# Reading the interface of a minibinder for a TetR-family protein

The starting design is a 68-residue helical minibinder, set against a TetR/AcrR family transcriptional regulator C-terminal domain-containing protein from Actinomycetes. Every structure and outcome here is computed, not measured.

Target sequence: MTVAHRHRAPSGLRWSETVLAILTEAGVTGERRVIALRGLVGYVTGAIQLEHLGPLAGDGTDTIAALPEAEFPYMSETARAARGVTAERAFSEGLDLLLAGLTASRPSGARSV

Starting design: MTLKEILLKSYKILRELNDEFEEKNGKISEEEAEEIVESYVEKYGDEVEDIIEAFVPIILPQLKKSKK

Backbone model:
């Protein structure tokens, strides 16, 4: 085993290489693959940051839930609903949305709107 | 492993690490950081080093910076 060489190898790139290989097997290549990798990395980092700094984190949720509904009808209601959504559930279900977009296929000749 | 499994595992590990960093008020010595990584390798396996090296410079740049 060559543990010392592991620390000099670009092991930070090994995670990305694994993700890129899976994307490639799913037919995501070229510029779409770049966009996909950046989106996945950004999603993970953003989810972790939002758990501690976002407006719906911790005590901030109760403050927003109490805002005047006439002024913030959507934010106040969303803050109340947020009490039933754990961070892990939000991450997992948000990830499902992102991954569905990455692997969506369109029939050849499909017409857009 | 699927992309979902890889990303969920990465998220869980990074979240635990971020919570430990916040408990120490962002003050982790180099020795403490090595001990934490070793404990995560024991708990989750060698691949945790790949996850930490890919994301810690992005998520926790303050760990690497002395200051500003």
């Amino acid at each position: 085993m060559t543990v010392a060489h592991r620390h000099r190898a670009p092991s930070g790139l090994r995670w990305s290489e694994t993700v890129l290989a899976i994307l490639t097997e799913a037919g995501v290549t070229g510029e779409r693959r770049v966009i996909a990798l950046r989106g996945l990395v950004g999603y993970v980092t953003g989810a972790i940051q939002l758990e501690h700094l976002g407006p719906l984190a911790g005590d901030g949720t109760d403050t927003i839930a109490a805002l005047p509904e006439a002024e913030f009808p959507y934010m106040s209601e969303t803050a109340r609903a947020a009490r039933g959504v754990t961070a892990e559930r939000a991450f997992s279900e948000g990830l499902d949305l992102l991954l569905a977009g990455l692997t969506a296929s369109r029939p050849s000749g499909a017409r857009s709107v | 492993m699927t992309l979902k499994e890889i990303l969920l595992k990465s998220y869980k590990i990074l979240r635990e690490l971020n919570d430990e960093f916040e408990e120490k008020n962002g003050k982790i010595s180099e020795e403490e950081a090595e001990e934490i990584v070793e404990s995560y390798v024991e708990k989750y396996g060698d691949e945790v080093e790949d996850i930490i090296e890919a994301f810690v410079p992005i998520i926790l740049p303050q760990l690497k910076k002395s200051k500003k």

The binder's first helix lays L3, L7 and L8 on a hydrophobic surface that includes the target's W15, L40, F91 and L95, then runs on toward the target's E51 and H52. Its third helix covers the target's S11, G12, W15 and T45.

Each round mutates the running best, initially this design. Mutated residues always belong to the binder, and the partners they touch belong to the target.

## Both helices around the target's W15

Round 1 tries D50->H/A54->S/I59->S. D50 rests on R14 and W15, A54 on G12 and W15, and I59 on T45 and I48. Can polar replacements serve here?

Prediction: The design ranks worse. H50 trades W15 for S11, S54 hydrogen-bonds to the G12 backbone, and S59 has no lasting partner. Lost hydrophobic contact may outweigh the new bond.

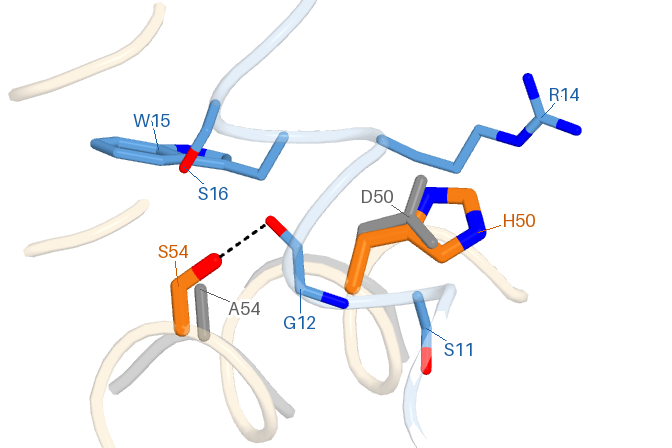
D50->H/A54->S near the target's G12, R14 and W15, with old side chains gray, new ones orange and target residues blue. The close-ups each come from a single predicted structure, whose polar contacts are dashed; the text follows the consensus of the predictions, so the two can differ.

In round 2, S10->F/K12->W/D19->Q/I58->T replaces a hydrogen bond to W15, a salt bridge to E88, a hydrogen bond to H52 and packing on T45, respectively. What does this exchange bring?

Prediction: It comes out far behind. F10 packs on W15, V41 and V44, W12 lies on E88 without a charge, Q19 lets go, and T58's backbone bonds to Q49. The ring at 10 may crowd the interface, since the binder's A54 loses its contacts.

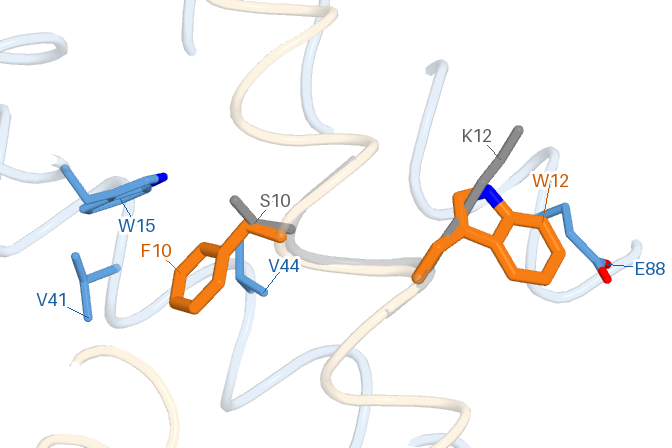
S10->F/K12->W with the target's W15, V41, V44 and E88.

Round 3 makes R15->K/F55->Y/I59->L/K64->E. R15 pairs with E51, F55 touches W15, V41, V44 and T45, I59 touches T45 and I48, and K64 is free. Does the target notice?

Prediction: The set is predicted to be tolerated, with no gain, and is not kept. K15 retains the salt bridge, Y55 keeps the same partners and L59 adds Q49. Similar chemistry probably explains the tie.

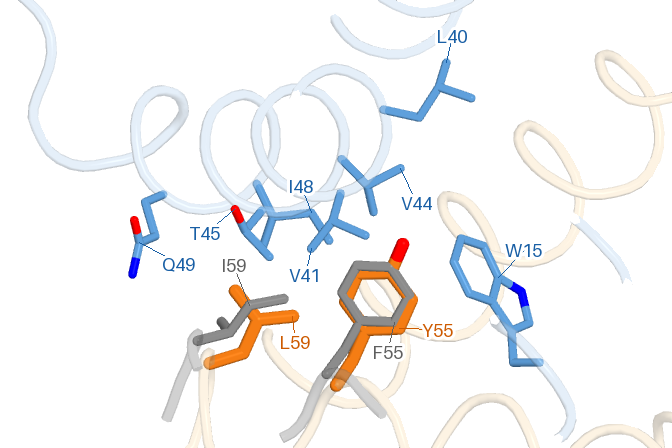
F55->Y/I59->L beside the target's W15, V44, T45 and I48.

Round 4 brings I6->A/E53->I/A54->V. I6 leans on W15, E53 hydrogen-bonds to S11, and A54 sits against G12 and W15. How does this redistribution of bulk fare?

Prediction: It is computed to be unfavorable. A6 no longer reaches W15, I53 packs on S11 and G12 without a hydrogen bond, and V54 gains no partner. Uncovering part of the tryptophan is one plausible cost.

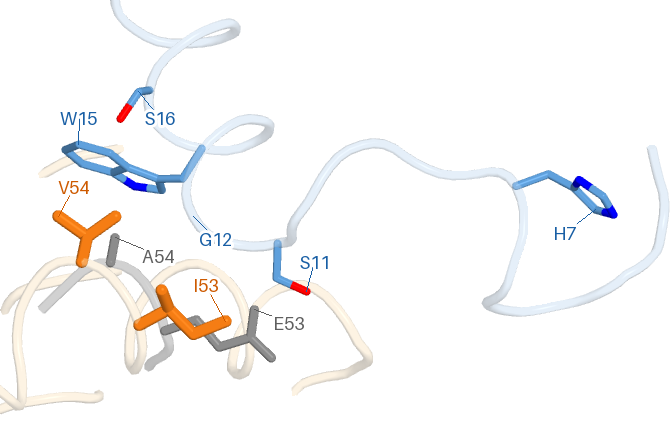
E53->I/A54->V near the target's S11, G12 and W15.

## Along the first helix and its neighbors

Round 5 tests Y11->R/I51->L/E53->Q. Y11 packs on A47, I48, E51 and F91 and hydrogen-bonds to E51 and the A87 backbone; I51 grazes W15, and E53 bonds to S11. Can arginine stand in for tyrosine?

Prediction: The design ranks about level and is set aside. R11 keeps A47 and F91 and forms a salt bridge with E51, perhaps offsetting the lost ring. L51 settles on W15, and Q53 on P10 and S11.

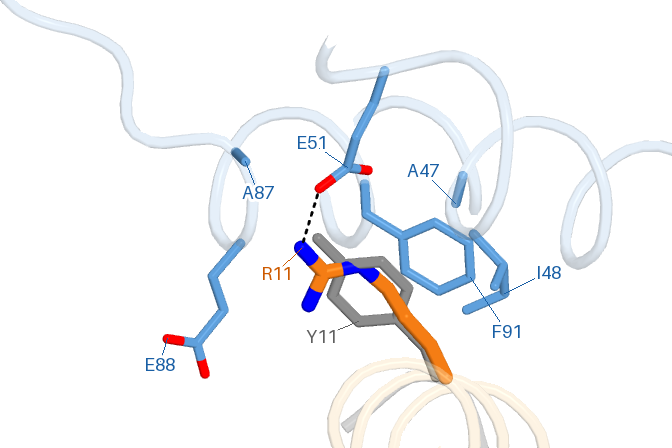
Y11->R among the target's A47, I48, E51 and F91.

Round 6 introduces L7->M/L14->Y/I51->M. L7 sits among W15, L40 and L95, L14 touches I48, and I51 only brushes W15. What happens with longer side chains?

Prediction: The result ranks far worse. M7 keeps the same partners, Y14 adds V44 and T45, and M51 packs on W15. The contacts do not readily explain the drop, though tyrosine may be too bulky at 14.

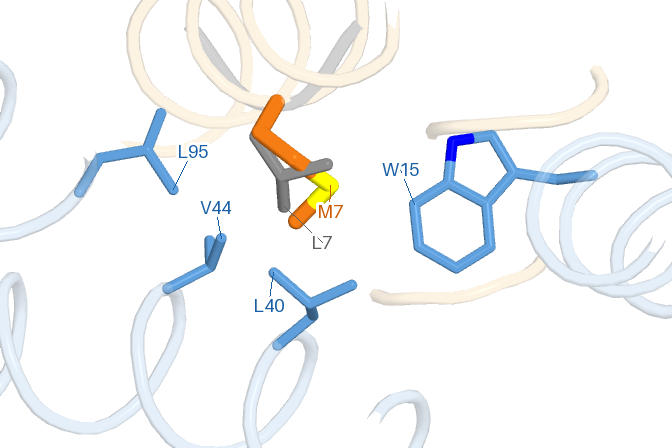
L7->M with the target's W15, L40, V44 and L95.

Round 7 applies N18->D/D50->Y/E53->D/A54->P. N18 touches I48 and bonds to H52, while the other three line the stretch from S11 to W15. How is this combination received?

Prediction: It falls behind. D18 and P54 keep their partners and D53 adds a bond to the G12 backbone, but Y50 loses W15. Proline, lacking a backbone NH, may also strain the third helix.

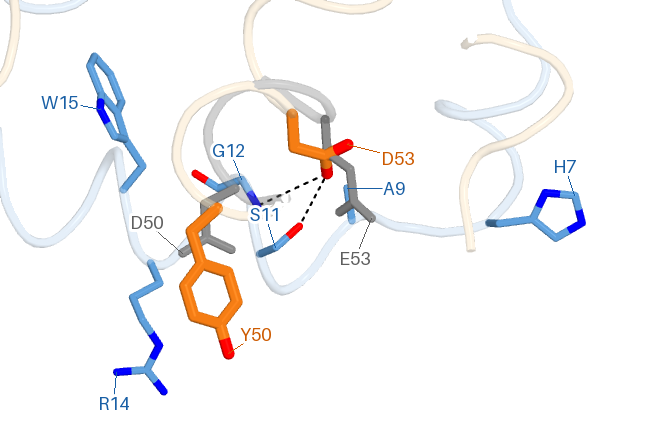
D50->Y/E53->D near the target's S11, G12, R14 and W15.

Round 8 uses L3->I/L7->V/E22->D/E53->Q. L3 nestles among V19, L23, L40 and L99, L7 touches W15, L40 and L95, E22 meets H52, and E53 bonds to S11. Do close chemical relatives suffice?

Prediction: The ranking is essentially unchanged, so the starting design stays. I3 swaps V19 for I22, V7 swaps L40 for F91, D22 loses H52 and Q53 merely packs on S11. The hydrophobic surface seems to accept several aliphatic shapes.

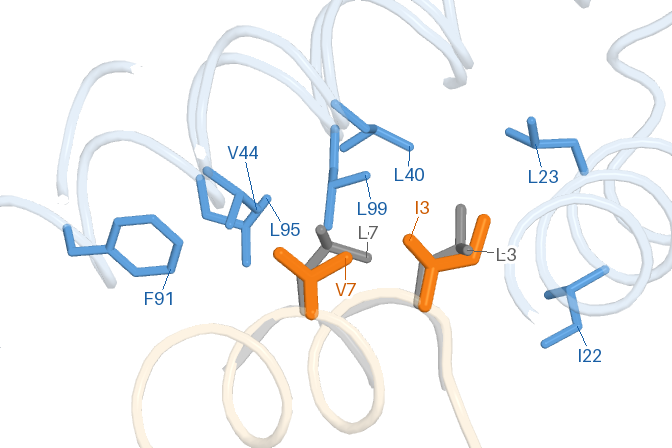
L3->I/L7->V against the target's I22, L40, F91 and L95.

Round 9 makes L3->H/K12->F/L14->H, altering the leucine beside L40 and L99, the lysine paired with E88 and the leucine on I48. Do rings suit these sites?

Prediction: The set is predicted to be severely damaging. No reliable pose emerges, so new contacts cannot be read. Polar histidines on two hydrophobic patches are a likely cause.

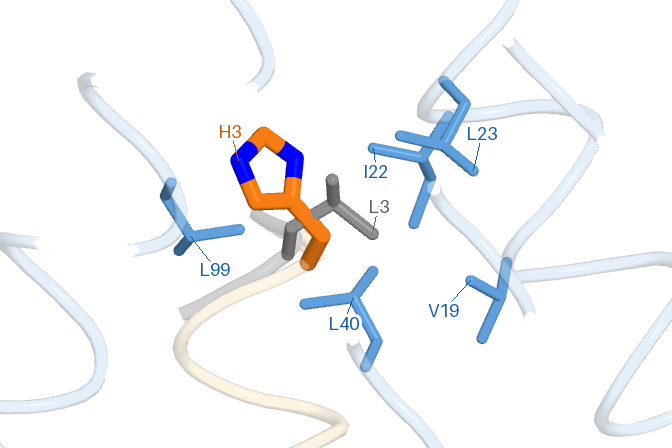
L3->H with the target's V19, L23, L40 and L99.

## The target's I48 and the helix holding W15

Round 10 tries N18->H/D50->E/I59->L. N18 contacts I48 and H52, D50 contacts R14 and W15, and I59 contacts T45 and I48. Which way does the balance tip?

Prediction: Neither way, and the mutations are dropped. H18 packs on both old partners without the hydrogen bond, E50 exchanges W15 for S11, and L59 retains only I48. These particular contacts appear negotiable.

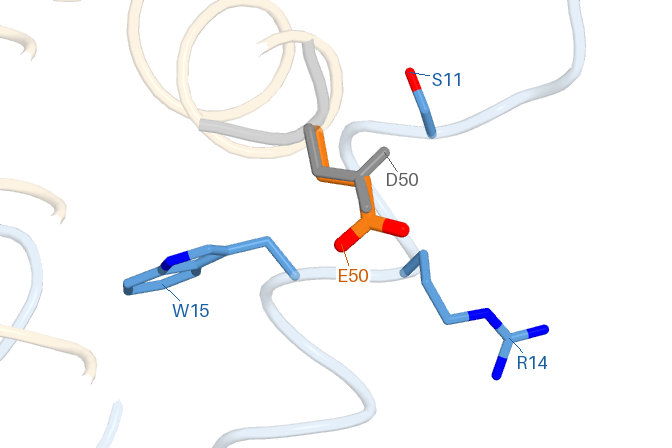
D50->E near the target's S11, R14 and W15.

Round 11 combines L7->M/F55->Y/P57->N. L7 touches W15, L40 and L95, F55 covers W15, V41, V44 and T45, and P57 has no steady partner. What follows?

Prediction: The design ranks better and becomes the running best. The pose shifts: M7 adds V44, Y55 moves to T45, I48 and Q49, N57 grazes A4, and the binder's E47 makes a backbone-to-backbone hydrogen bond with W15. M7 and Y55 each appeared earlier without a gain, so removing proline may let the third helix resettle, but no mutation is isolated.

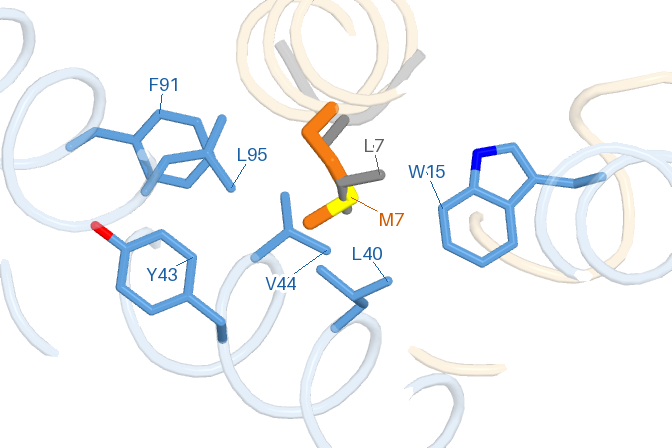
L7->M among the target's W15, L40, V44 and L95.

Round 12 adds I6->V/D19->E/E49->K/I59->F. In the new pose, I6 rests on W15, D19 skims H52, E49 touches G12 and I59 touches Q49. How does this arrangement respond?

Prediction: It comes out behind, and the pose moves again. F59 reaches T45 and I48 and E19 still skims H52, but V6 only brushes W15, K49 disengages, and the binder's E47 loses its backbone bond. Looser contact around W15 at these positions may be responsible.

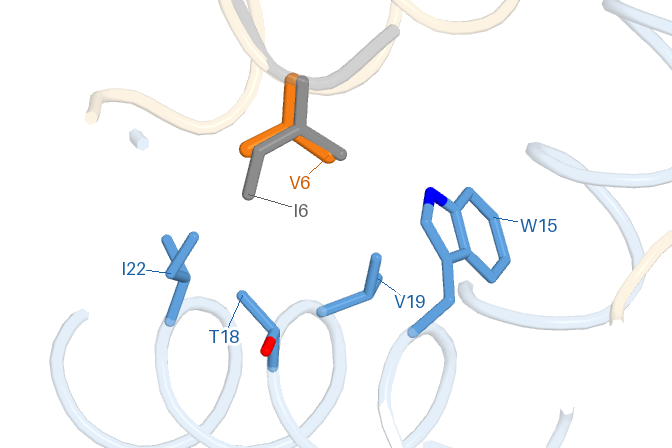
I6->V near the target's W15, T18, V19 and I22.

Round 13 tests L3->M/I6->K/E34->F/I58->N. L3 touches V19, L40, L99 and V113, I6 touches W15, I58 touches T45, and E34 is free. Can these sites change character?

Prediction: The set is computed to be strongly unfavorable. M3 adds I22 and L23, K6 lies along W15, T18 and V19, and F34 finds R6, while N58 hardly reaches T45. Placing a charge and an amide where isoleucines packed probably costs more than the additions return.

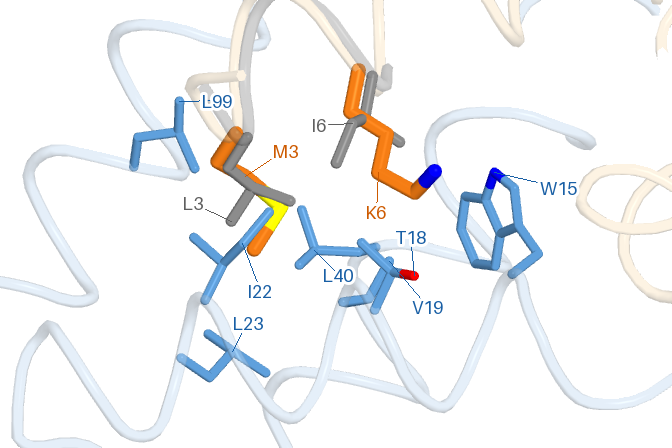
L3->M/I6->K with the target's W15, V19, I22 and L40.

Round 14 makes D46->E/D50->E/I59->L. D46 grazes S11 and R14, and I59 touches Q49. D50 now packs on G12, L13 and W15 and hydrogen-bonds to the W15 and S16 backbone and the S16 side chain. Does acid length matter?

Prediction: The design ties with the running best and is not adopted. E50 preserves those bonds, probably because it offers the same carboxylate. E46 and L59 hold no steady contact.

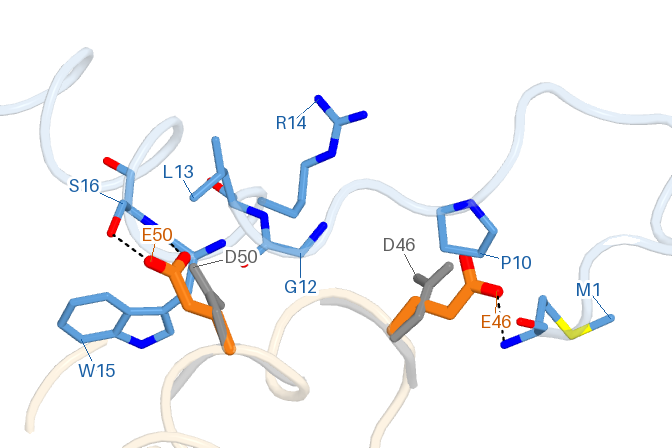
D50->E/D46->E near the target's G12, R14, W15 and S16.

Round 15 brings N18->H/E30->D/I59->L/P61->A. N18 packs on I48 and bonds to H52, I59 touches Q49, and E30 and P61 have no regular partner. What is the net effect?

Prediction: The set is predicted to be advantageous and becomes the running best. H18 packs on I48 and H52, L59 skims Q49, and the binder's Y55 gains a hydrogen bond to Q49. D30 and A61 make no steady contact. Alanine may steady the helix, though the credit cannot be divided.

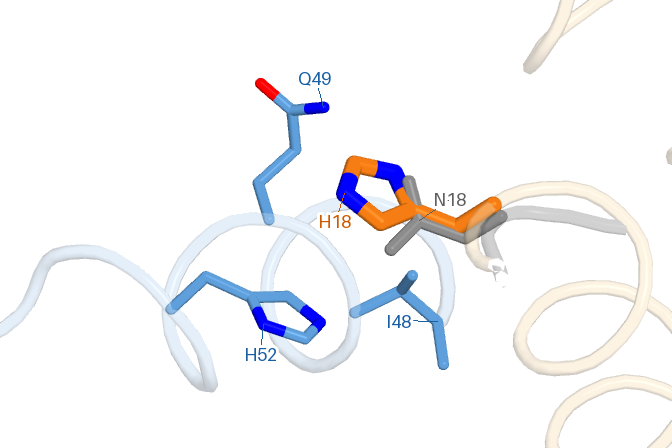
N18->H beside the target's I48, Q49 and H52.

## The target's F91 and the polar edges

Round 16 applies L3->R/L8->A/E49->V/Q62->R. L3 packs on V19, L40 and L99, L8 on F91 and S92, and E49 on G12, while Q62 bonds to Q49. How do these swaps compare?

Prediction: They rank far worse. V49 adds H7 and R62 keeps its bond, but R3 leaves V19 and L40, and A8 scarcely meets F91. Giving up both leucines' hydrophobic packing is the likeliest reason.

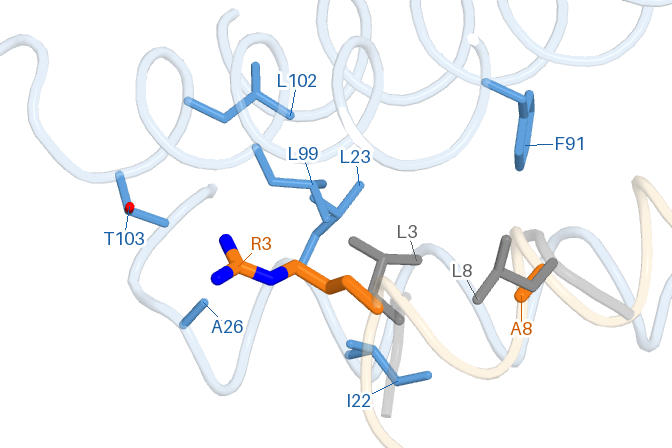
L3->R/L8->A near the target's I22, F91 and L99.

Round 17 tries L8->V/D50->N/E53->H/Q62->Y. L8 covers F91 and S92, D50 bonds to G12, W15 and S16, E53 brushes R8, and Q62 bonds to Q49. What do the substitutes offer?

Prediction: The design lands far behind. V8 only grazes F91 and L95, N50 drops the W15 bond, and H53 touches R6. Y62 disengages, and the binder's Y55 also loses its bond to Q49. Weaker packing and lost polar links may add up.

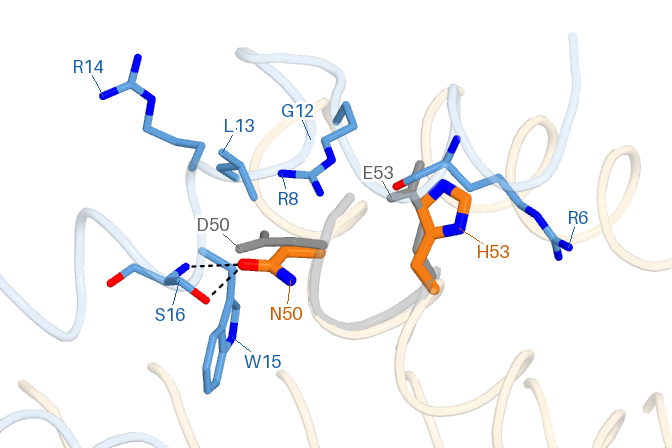
D50->N/E53->H with the target's R6, G12, W15 and S16.

Round 18 makes V48->Y/D50->E/L63->I. V48 and L63 have no steady partners, while D50 bonds to G12, W15 and S16. Does an extra ring change things?

Prediction: The changes are tolerated without improvement and are not kept. Y48 reaches W15, I63 stays free, and E50 retains the S16 bonds but loses those to G12 and W15. The added packing may balance the losses.

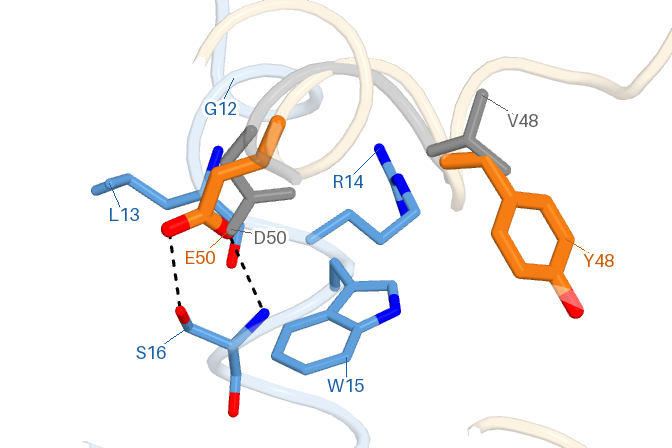
D50->E/V48->Y near the target's G12, W15 and S16.

Round 19 tests L8->M/S10->Y/R15->Y. L8 packs on F91 and S92, S10 hydrogen-bonds to W15, and R15 lightly touches I48, E51 and E88. How do methionine and two tyrosines fit?

Prediction: The set is computed to be highly unfavorable. M8 adds E88, Y15 packs on I48 and H52, and Y10 packs on W15 without the bond. The binder's L14 and I51 both lose V44, suggesting that a ring at 10 again crowds the interface.

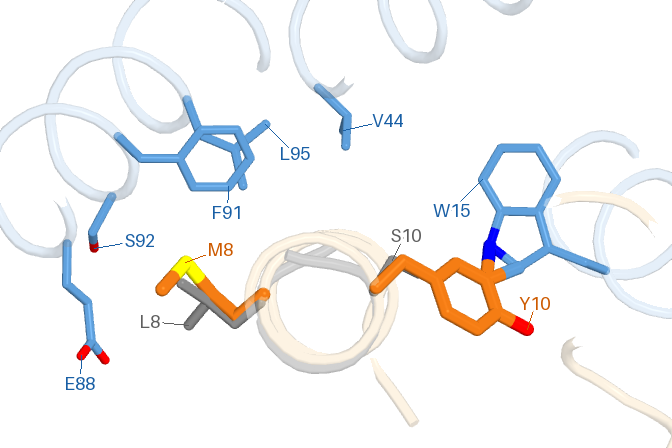
L8->M/S10->Y with the target's W15, E88, F91 and S92.

## What the predictions favor

The overall best is the round 15 design, carrying L7->M/N18->H/E30->D/F55->Y/P57->N/I59->L/P61->A. It ranks far better than the start, with a confidently predicted interface.

Final design: MTLKEIMLKSYKILRELHDEFEEKNGKISDEEAEEIVESYVEKYGDEVEDIIEAYVNILLAQLKKSKK

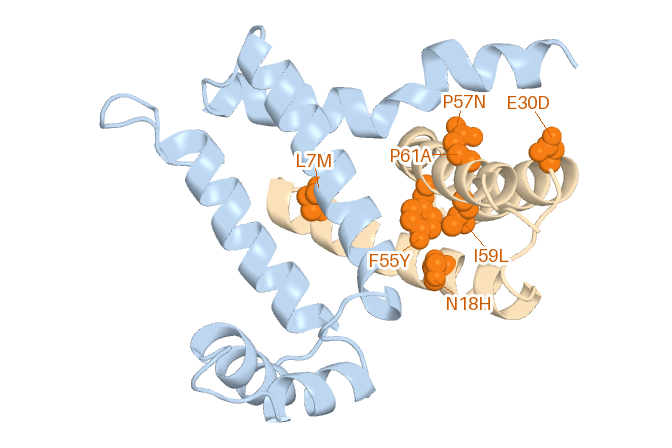
The whole final complex, target pale blue and binder pale orange, with side chains that differ from the start as orange spheres.

Because mutations came in groups, the advice for each position is an inference. On the binder's first helix, the predictions favor aliphatic side chains at 3 and 7 against the target's L40, L95 and L99, isoleucine at 6 on its W15, and leucines at 8 and 14 on its F91 and I48. Binder position 10 suits a small serine that bonds to the target's W15, and position 11 suits tyrosine or arginine reaching its E51.

On the third helix, they favor an acid at 50 bonding to the target's S16, tyrosine at 55 reaching its Q49, and isoleucine at 58 on its T45. Both advances remove a proline from this helix.

The changes to avoid, according to the predictions, are polar or charged residues at binder positions 3, 6 and 58, smaller side chains at 6 and 8, and rings at 10 and 14.